# Redesigning a nanobody against a helix-turn-helix protein

The target is a helix-turn-helix domain-containing protein from Pseudomonadota.

Target sequence: MEVAHLNQKQLAVRWCISEATLERWRSAGIGPKFLKLCGRALYRQADIEAYEESCLATSTKTVVAQVSVS

Starting nanobody, numbered sequentially rather than by an antibody scheme: EVQLVESGGGLVQPGGSLRLSCAASGFTSGPYFESWVRQAPGKGLEWVSYINSGGTYTNYADSVKGRFTISRDNSKNTLYLQMNSLRAEDTASYYCARVDLENPEYKVWGQGTLVTVSS

Predicted starting complex, target first:
């Protein structure tokens, strides 16, 4: 059974960023979970989506900042 | 500073269509996603769809896949959500958001636009 994974280049295309950016993010602890296979990073589709959803959902407590100041 | 303003909500019959707009003012540097998130009465927030900054990748929640289409017009700095085959369970306040993927704690939210699907 084929497991859905993206390599570094594929994820870079998906997010419109460079591969170098993904390398820096992994070193800084930014981004989705990844697997190391023979020294290369692989990203499970579910982990990519979990990161995207966490970026989109965890801001619920900041909604007030854009509503009104008065 | 970036401000987002949603529009296009309203009352629509089941099976109908509606297009939401999110006009952005200001600028964002760096990688970001734009998304639609909705909140039905008495429920928590549910992400609906997102699009990358280049407009080349989109994704949808299973509950709306095949019925909603996210798009953007970079010349107008505007995000769209085309909603087709609307159902009563799509009734919610719809918010657009811009999320910095490198610093996801920095998010910009609109005020929301209400969509009511009722016969």
């Amino acid at each position: 059974m084929e497991v859905a994974h993206l390599n570094q280049k594929q994820l870079a295309v998906r997010w419109c960023i460079s591969e170098a950016t993904l390398e820096r993010w992994r070193s800084a602890g930014i981004g989705p979970k990844f697997l190391k296979l023979c020294g290369r990073a692989l990203y499970r589709q579910a982990d990519i989506e979990a990161y995207e959803e966490s970026c989109l959902a965890t801001s619920t407590k900041t909604v007030v900042a854009q509503v009104s100041v008065s | 500073e970036v401000q987002l303003v949603e529009s296009g909500g309203g009352l629509v019959q089941p099976g109908g269509s509606l297009r939401l707009s999110c006009a952005a003012s200001g600028f964002t540097s760096g990688p970001y996603f734009e998304s639609w998130v909705r909140q039905a009465p008495g429920k928590g927030l549910e992400w609906v769809s997102y699009i990358n900054s280049g407009g080349t990748y989109t994704n949808y929640a299973d509950s709306v896949k095949g019925r909603f289409t996210i798009s953007r017009d970079n010349s107008k700095n505007t995000l769209y959500l085309q909603m087709n085959s609307l159902r009563a369970e799509d009734t919610a306040s719809y918010y657009c958001a811009r999320v910095d993927l490198e610093n996801p704690e920095y998010k910009v939210w609109g005020q929301g636009t209400l969509v009511t699907v009722s016969s």

All structures and binding outcomes here are computed predictions, untested by experiment.

(1) The first variant changes the starting nanobody, our initial reference, by Y50Q, N52Q and L101P. In CDR2, Y50 hydrogen-bonds to target R14 and E52 and packs against L56, while N52 bonds to the R14 backbone. In CDR3, L101 rests on target W15 and W25, and its backbone bonds to Y51. The variant is predicted to bind more weakly, with no reliable pose. Lost aromatic packing or a proline-distorted loop could be responsible.

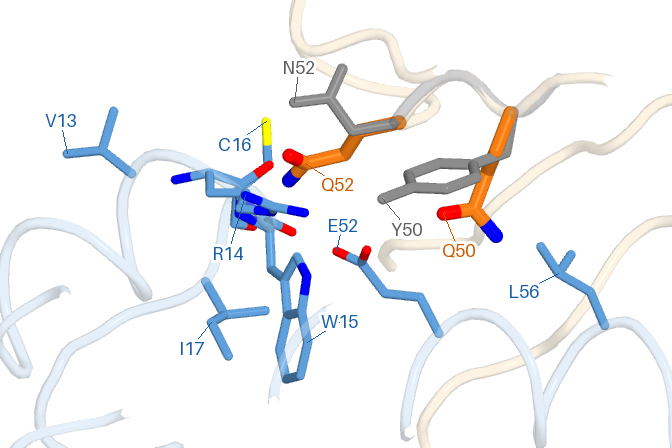
Y50Q and N52Q overlaid on the reference pose near target R14, C16, E52 and L56, with old side chains gray, new ones orange and target residues blue. These views use one predicted model apiece and draw its polar contacts as dashes; some don't hold up in repeat predictions, and the text doesn't count them.

(2) Next come S35K, Y57D and K107A. S35 in CDR1 touches target L56, Y57 in CDR2 hydrogen-bonds to target R14, and K107 in CDR3 bonds to the target's C55 backbone. Predicted binding is weaker, and the new contacts are uncertain. A charged lysine may be unwelcome beside the target's nonpolar leucine.

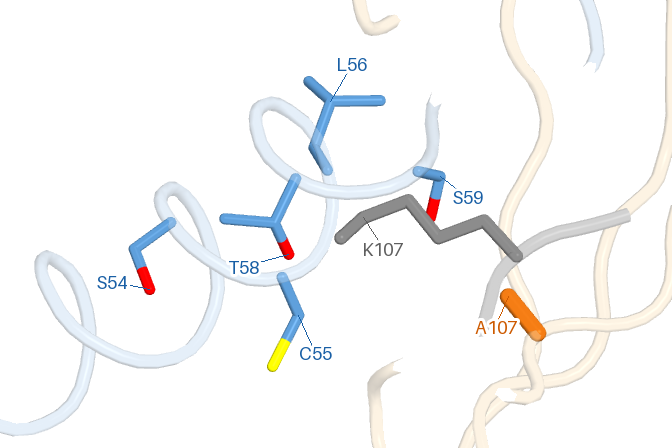
K107A beside target C55, L56 and S59.

(3) N52Y, Y57Q and E102M replace two hydrogen-bond partners of target R14 and a CDR3 glutamate lying against target W25. This variant is expected to bind more weakly and cannot be placed with confidence. Tyrosine may be too bulky to reproduce asparagine's bond to the backbone.

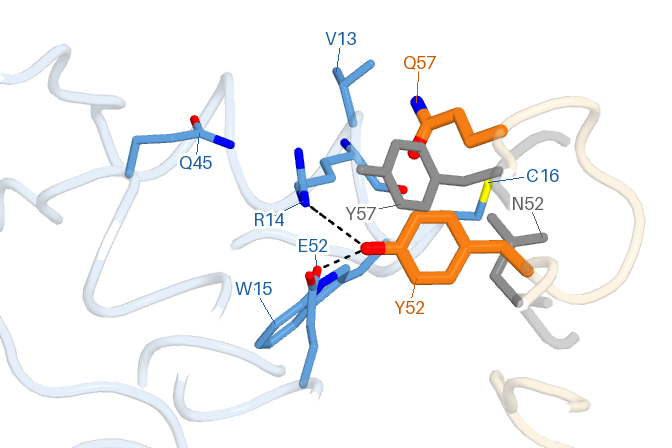
N52Y and Y57Q near target R14 and C16.

(4) Y50P, E102H and P104T alter residues that touch, respectively, target R14, E52 and L56; W25; and C55. The model predicts weaker binding without settling on a pose. Proline removes the ring at position 50 and may also disturb the strand carrying it.

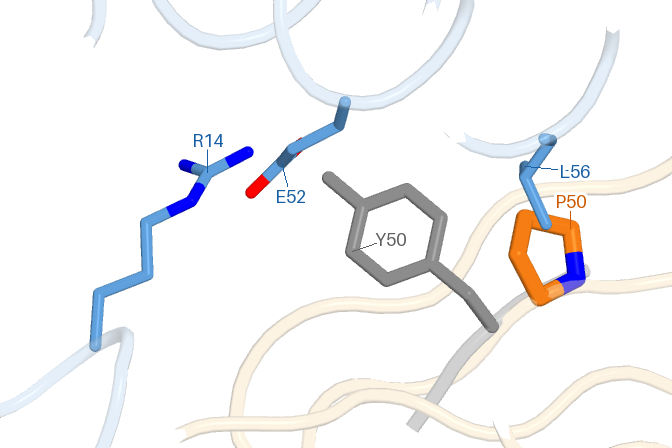
Y50P with target R14, E52 and L56.

(5) This variant combines F33Y, Y57F and N59D. F33 in CDR1 leans on target W15, Y57 bonds to target R14, and N59 in CDR2 grazes target R14 and E49. It is predicted to bind more weakly. There is no dependable structure to explain why such conservative changes hurt.

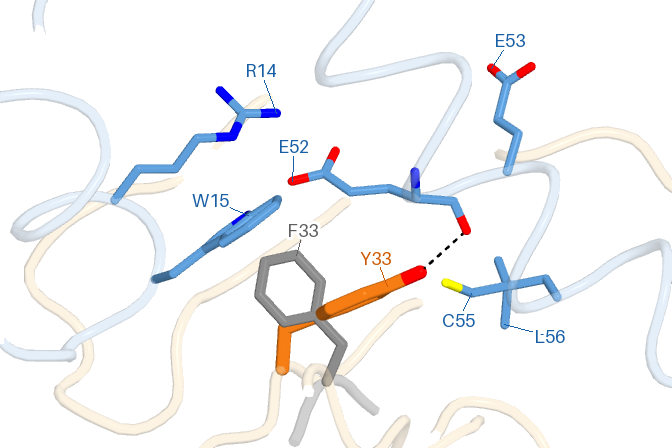
F33Y near target W15, E52 and L56.

(6) F33V, S35I and L101E change side chains that meet target W15, L56 and the W15/W25 pair, respectively. Binding is computed to weaken, and the pose is unresolved. One plausible cost is pressing a charged glutamate against tryptophan rings.

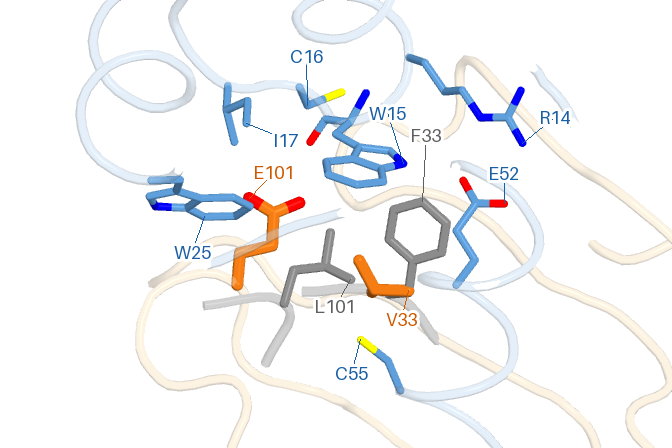
L101E and F33V overlaid on the reference pose near target W15, W25 and C55.

(7) F33E, S35A and Y50Q alter the binder's contacts with target W15 and L56, along with the tyrosine's bonds to target R14 and E52. The prediction is weaker binding, with no clear placement. Trading both rings for polar side chains probably sacrifices nonpolar packing.

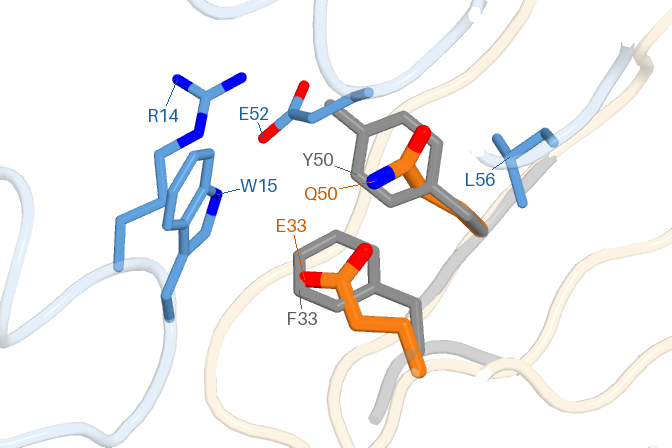
Y50Q and F33E overlaid on the reference pose near target R14, W15, E52 and L56.

(8) F33Y, S35R and K107R enlarge residues facing target W15, L56 and the C55 backbone, respectively. The variant is predicted to bind more weakly. Its contacts cannot be trusted, but arginine may crowd the space that serine occupies.

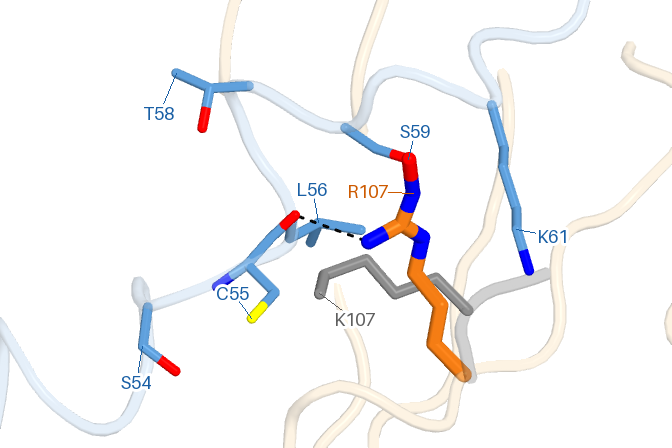
K107R beside target C55, L56 and S59.

(9) L101M, K107V and V108L all fall in CDR3. L101 touches target W15 and W25, K107 meets target C55 and L56, and V108 lies against target Q66. Modelled binding is weaker and the pose uncertain, so the starting design remains the reference. Valine cannot make a side-chain hydrogen bond, which may matter at position 107.

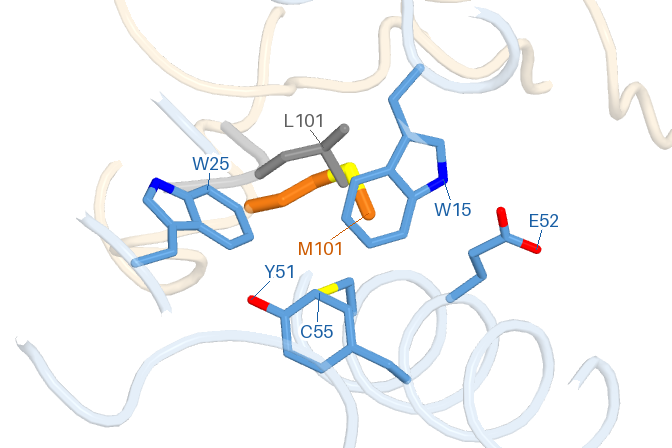
L101M among target W15, W25, Y51 and C55.

(10) The changes are F33L, G54R and K107S. F33 rests on target W15, G54 in CDR2 brushes target C16, and K107 bonds to the target's C55 backbone. This variant is predicted to bind far more tightly and becomes the reference. The nanobody shifts: L33 meets target E52, R54 lies along target V13, R14 and C16, and S107 hydrogen-bonds to target S59. Binder L101 gains target C55, while binder Y57 loses its bond to target R14. Arginine's reach and the smaller residues at 33 and 107 may allow better seating, though no change can be credited alone.

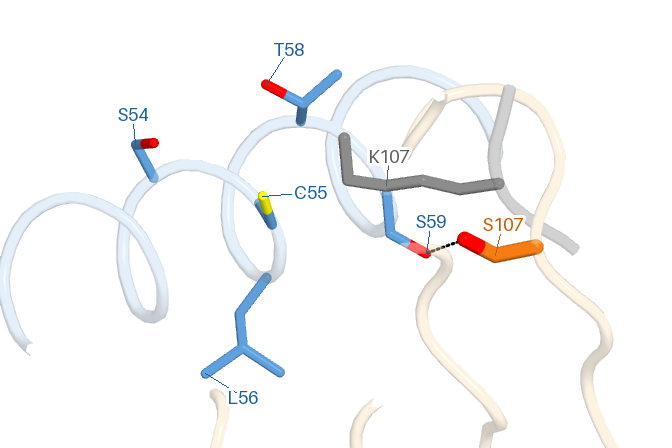
K107S beside target C55, L56 and S59.

(11) S29D, Y50F and Y57W follow. S29 in CDR1 has no stable target contact, Y50 bonds to target E52 and touches L56, and Y57 lies against target R14. Predicted binding is tighter, and all three changes carry forward. D29 makes no stable contact either, F50 keeps the packing without the hydrogen bond, and W57 stays on target R14. Framework V37 gains target L56, although framework L45 and W47 lose some contacts. The hydroxyl at 50 thus seems dispensable, and tryptophan may offer arginine a broader aromatic face.

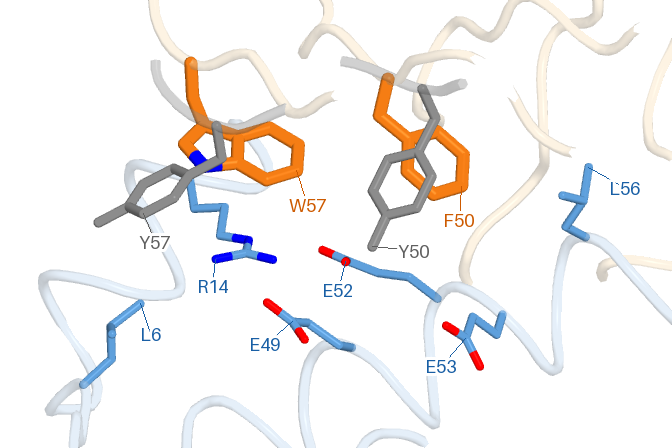
Y50F and Y57W with target R14, E52 and L56.

(12) F50E, S53D and L101I replace the ring on target E52 and L56, a CDR2 serine skimming target C16, and the leucine on target W15 and W25. The variant is predicted to bind far more weakly and has no credible pose. A glutamate at 50 would probably be repelled by target E52.

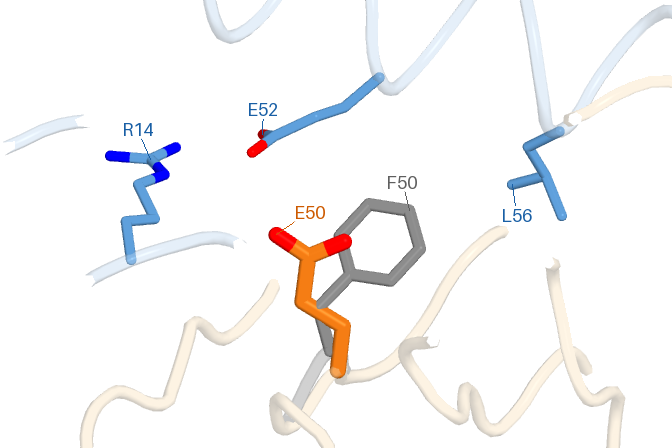
F50E overlaid on the reference pose near target R14, E52 and L56.

(13) This variant carries W57Q, L101Y and E105N. W57 covers target R14, L101 meets target W15 and W25, and E105 in CDR3 only grazes target T58 and T62. Much weaker binding is predicted, with the placement unclear. Glutamine lacks an aromatic face, and tyrosine may not fit where leucine does.

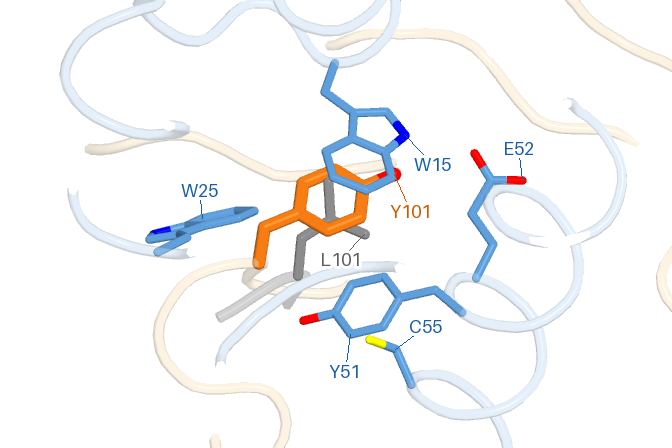
L101Y among target W15, W25, Y51 and C55.

(14) Next are E34D in CDR1 and N103Y and E105S in CDR3. Neither E34 nor N103 steadily touches the target, and E105 just reaches target T58 and T62. The variant is predicted to bind more tightly and becomes the reference. The new residues engage the target no more than the old ones, while binder L101 exchanges target W25 for C55. These contacts do not explain the gain; an effect on loop shape is possible.

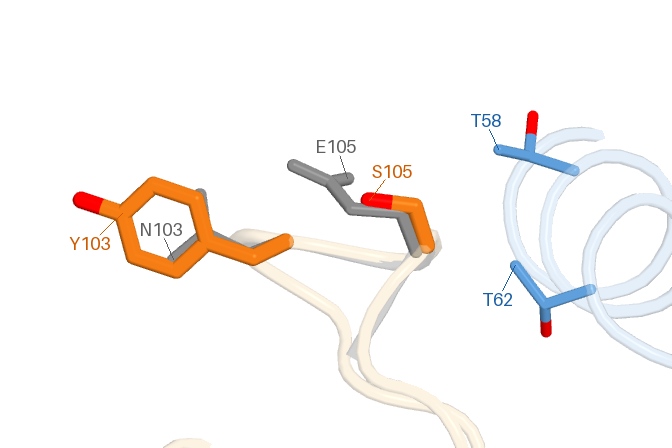
E105S and N103Y with target T58 and T62.

(15) W57E, E102Q and P104I alter residues resting on target R14, W25 and the C55/T58 pair, respectively. Computed binding is far weaker, and no reliable pose emerges. Placing an opposite charge near the target arginine apparently cannot offset the combined losses, which include an aromatic ring and proline's rigidity.

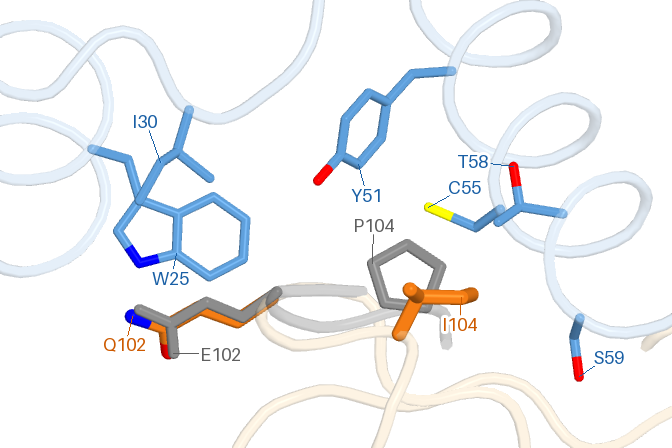
P104I and E102Q near target W25, C55 and T58.

(16) L33V, S53V and P104G change the leucine against target E52, the serine at the edge of target C16, and the proline on target C55 and T58. This variant is expected to bind much more weakly. V53 now packs against target C16, but V33 only brushes target W15, and G104 skims its target neighbors. Framework V37 and W47 lose target L56, and framework L45 loses target T60, despite new CDR3 contacts elsewhere. Smaller side chains and a more flexible loop may unseat the framework.

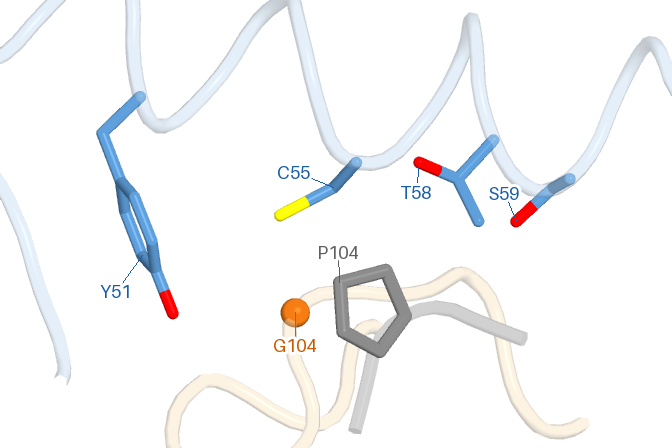
P104G beside target Y51, C55 and T58.

(17) N52I, S53Y and P104Q come next. N52 bonds to the target's R14 backbone and touches C16, S53 lies just within reach of that cysteine, and P104 rests on target C55 and T58. Predicted binding falls sharply, leaving the pose undetermined. Isoleucine cannot supply asparagine's hydrogen bond, and losing proline may loosen CDR3.

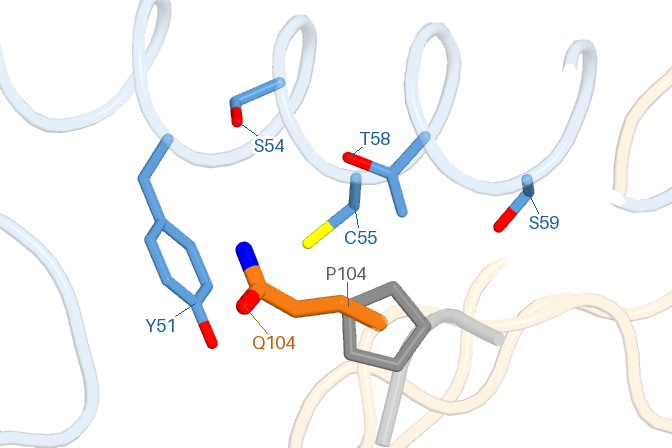
P104Q near target Y51, C55 and T58.

(18) S53G, R54V and L101N change two residues beside target C16 and the leucine on target W15 and C55. The variant is predicted to bind far more weakly, with no trustworthy contacts, and the reference stands. Polar asparagine is probably a poor match for that nonpolar patch.

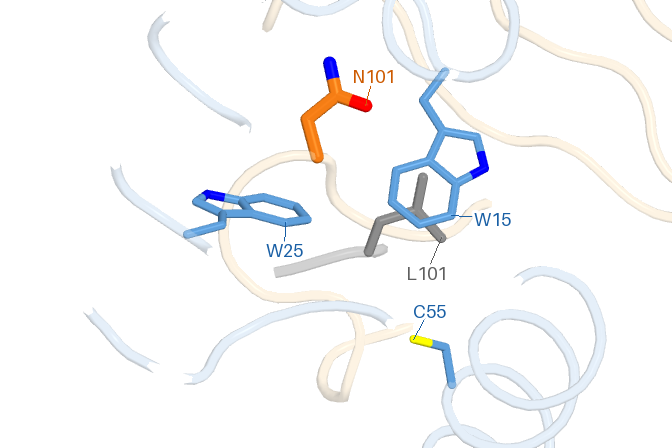
L101N overlaid on the reference pose near target W15, W25 and C55.

The best design is variant 14, predicted to bind far more tightly than the start. It carries S29D, F33L, E34D, Y50F, G54R, Y57W, N103Y, E105S and K107S.

Final sequence: EVQLVESGGGLVQPGGSLRLSCAASGFTDGPYLDSWVRQAPGKGLEWVSFINSRGTWTNYADSVKGRFTISRDNSKNTLYLQMNSLRAEDTASYYCARVDLEYPSYSVWGQGTLVTVSS

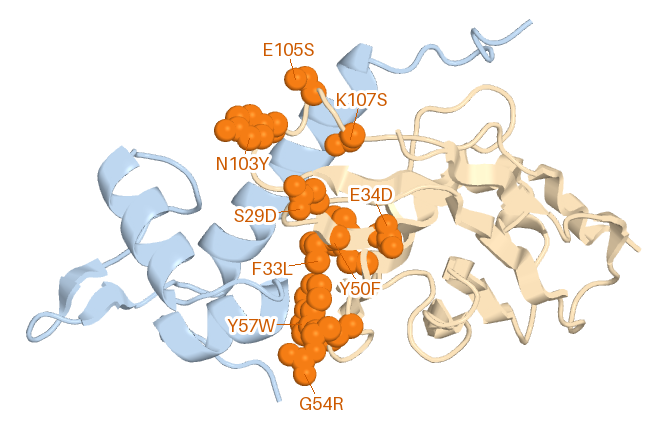
The final complex, with the target pale blue, the binder pale orange and side chains that differ from the start as orange spheres.

The predictions favor a binder that covers the target's helical stretch from Y51 to T60 with mostly nonpolar side chains. Binder L33 and F50 meet target E52; binder V37, W47, F50, V99 and W109 surround target L56; and binder L101 and P104 cover target C55, with the leucine also reaching target W15. Binder S107 and W109 sit against target S59. Around target R14 and C16, the favored binder residues are tryptophan at 57, a hydrogen-bonding asparagine at 52 and a long arginine at 54.

The predictions argue against removing the rings at binder positions 50 and 57, adding bulk or charge at 35, or replacing N52, L101, E102 or P104. Because every variant combines several changes, these preferences are inferences from recurring patterns rather than isolated effects.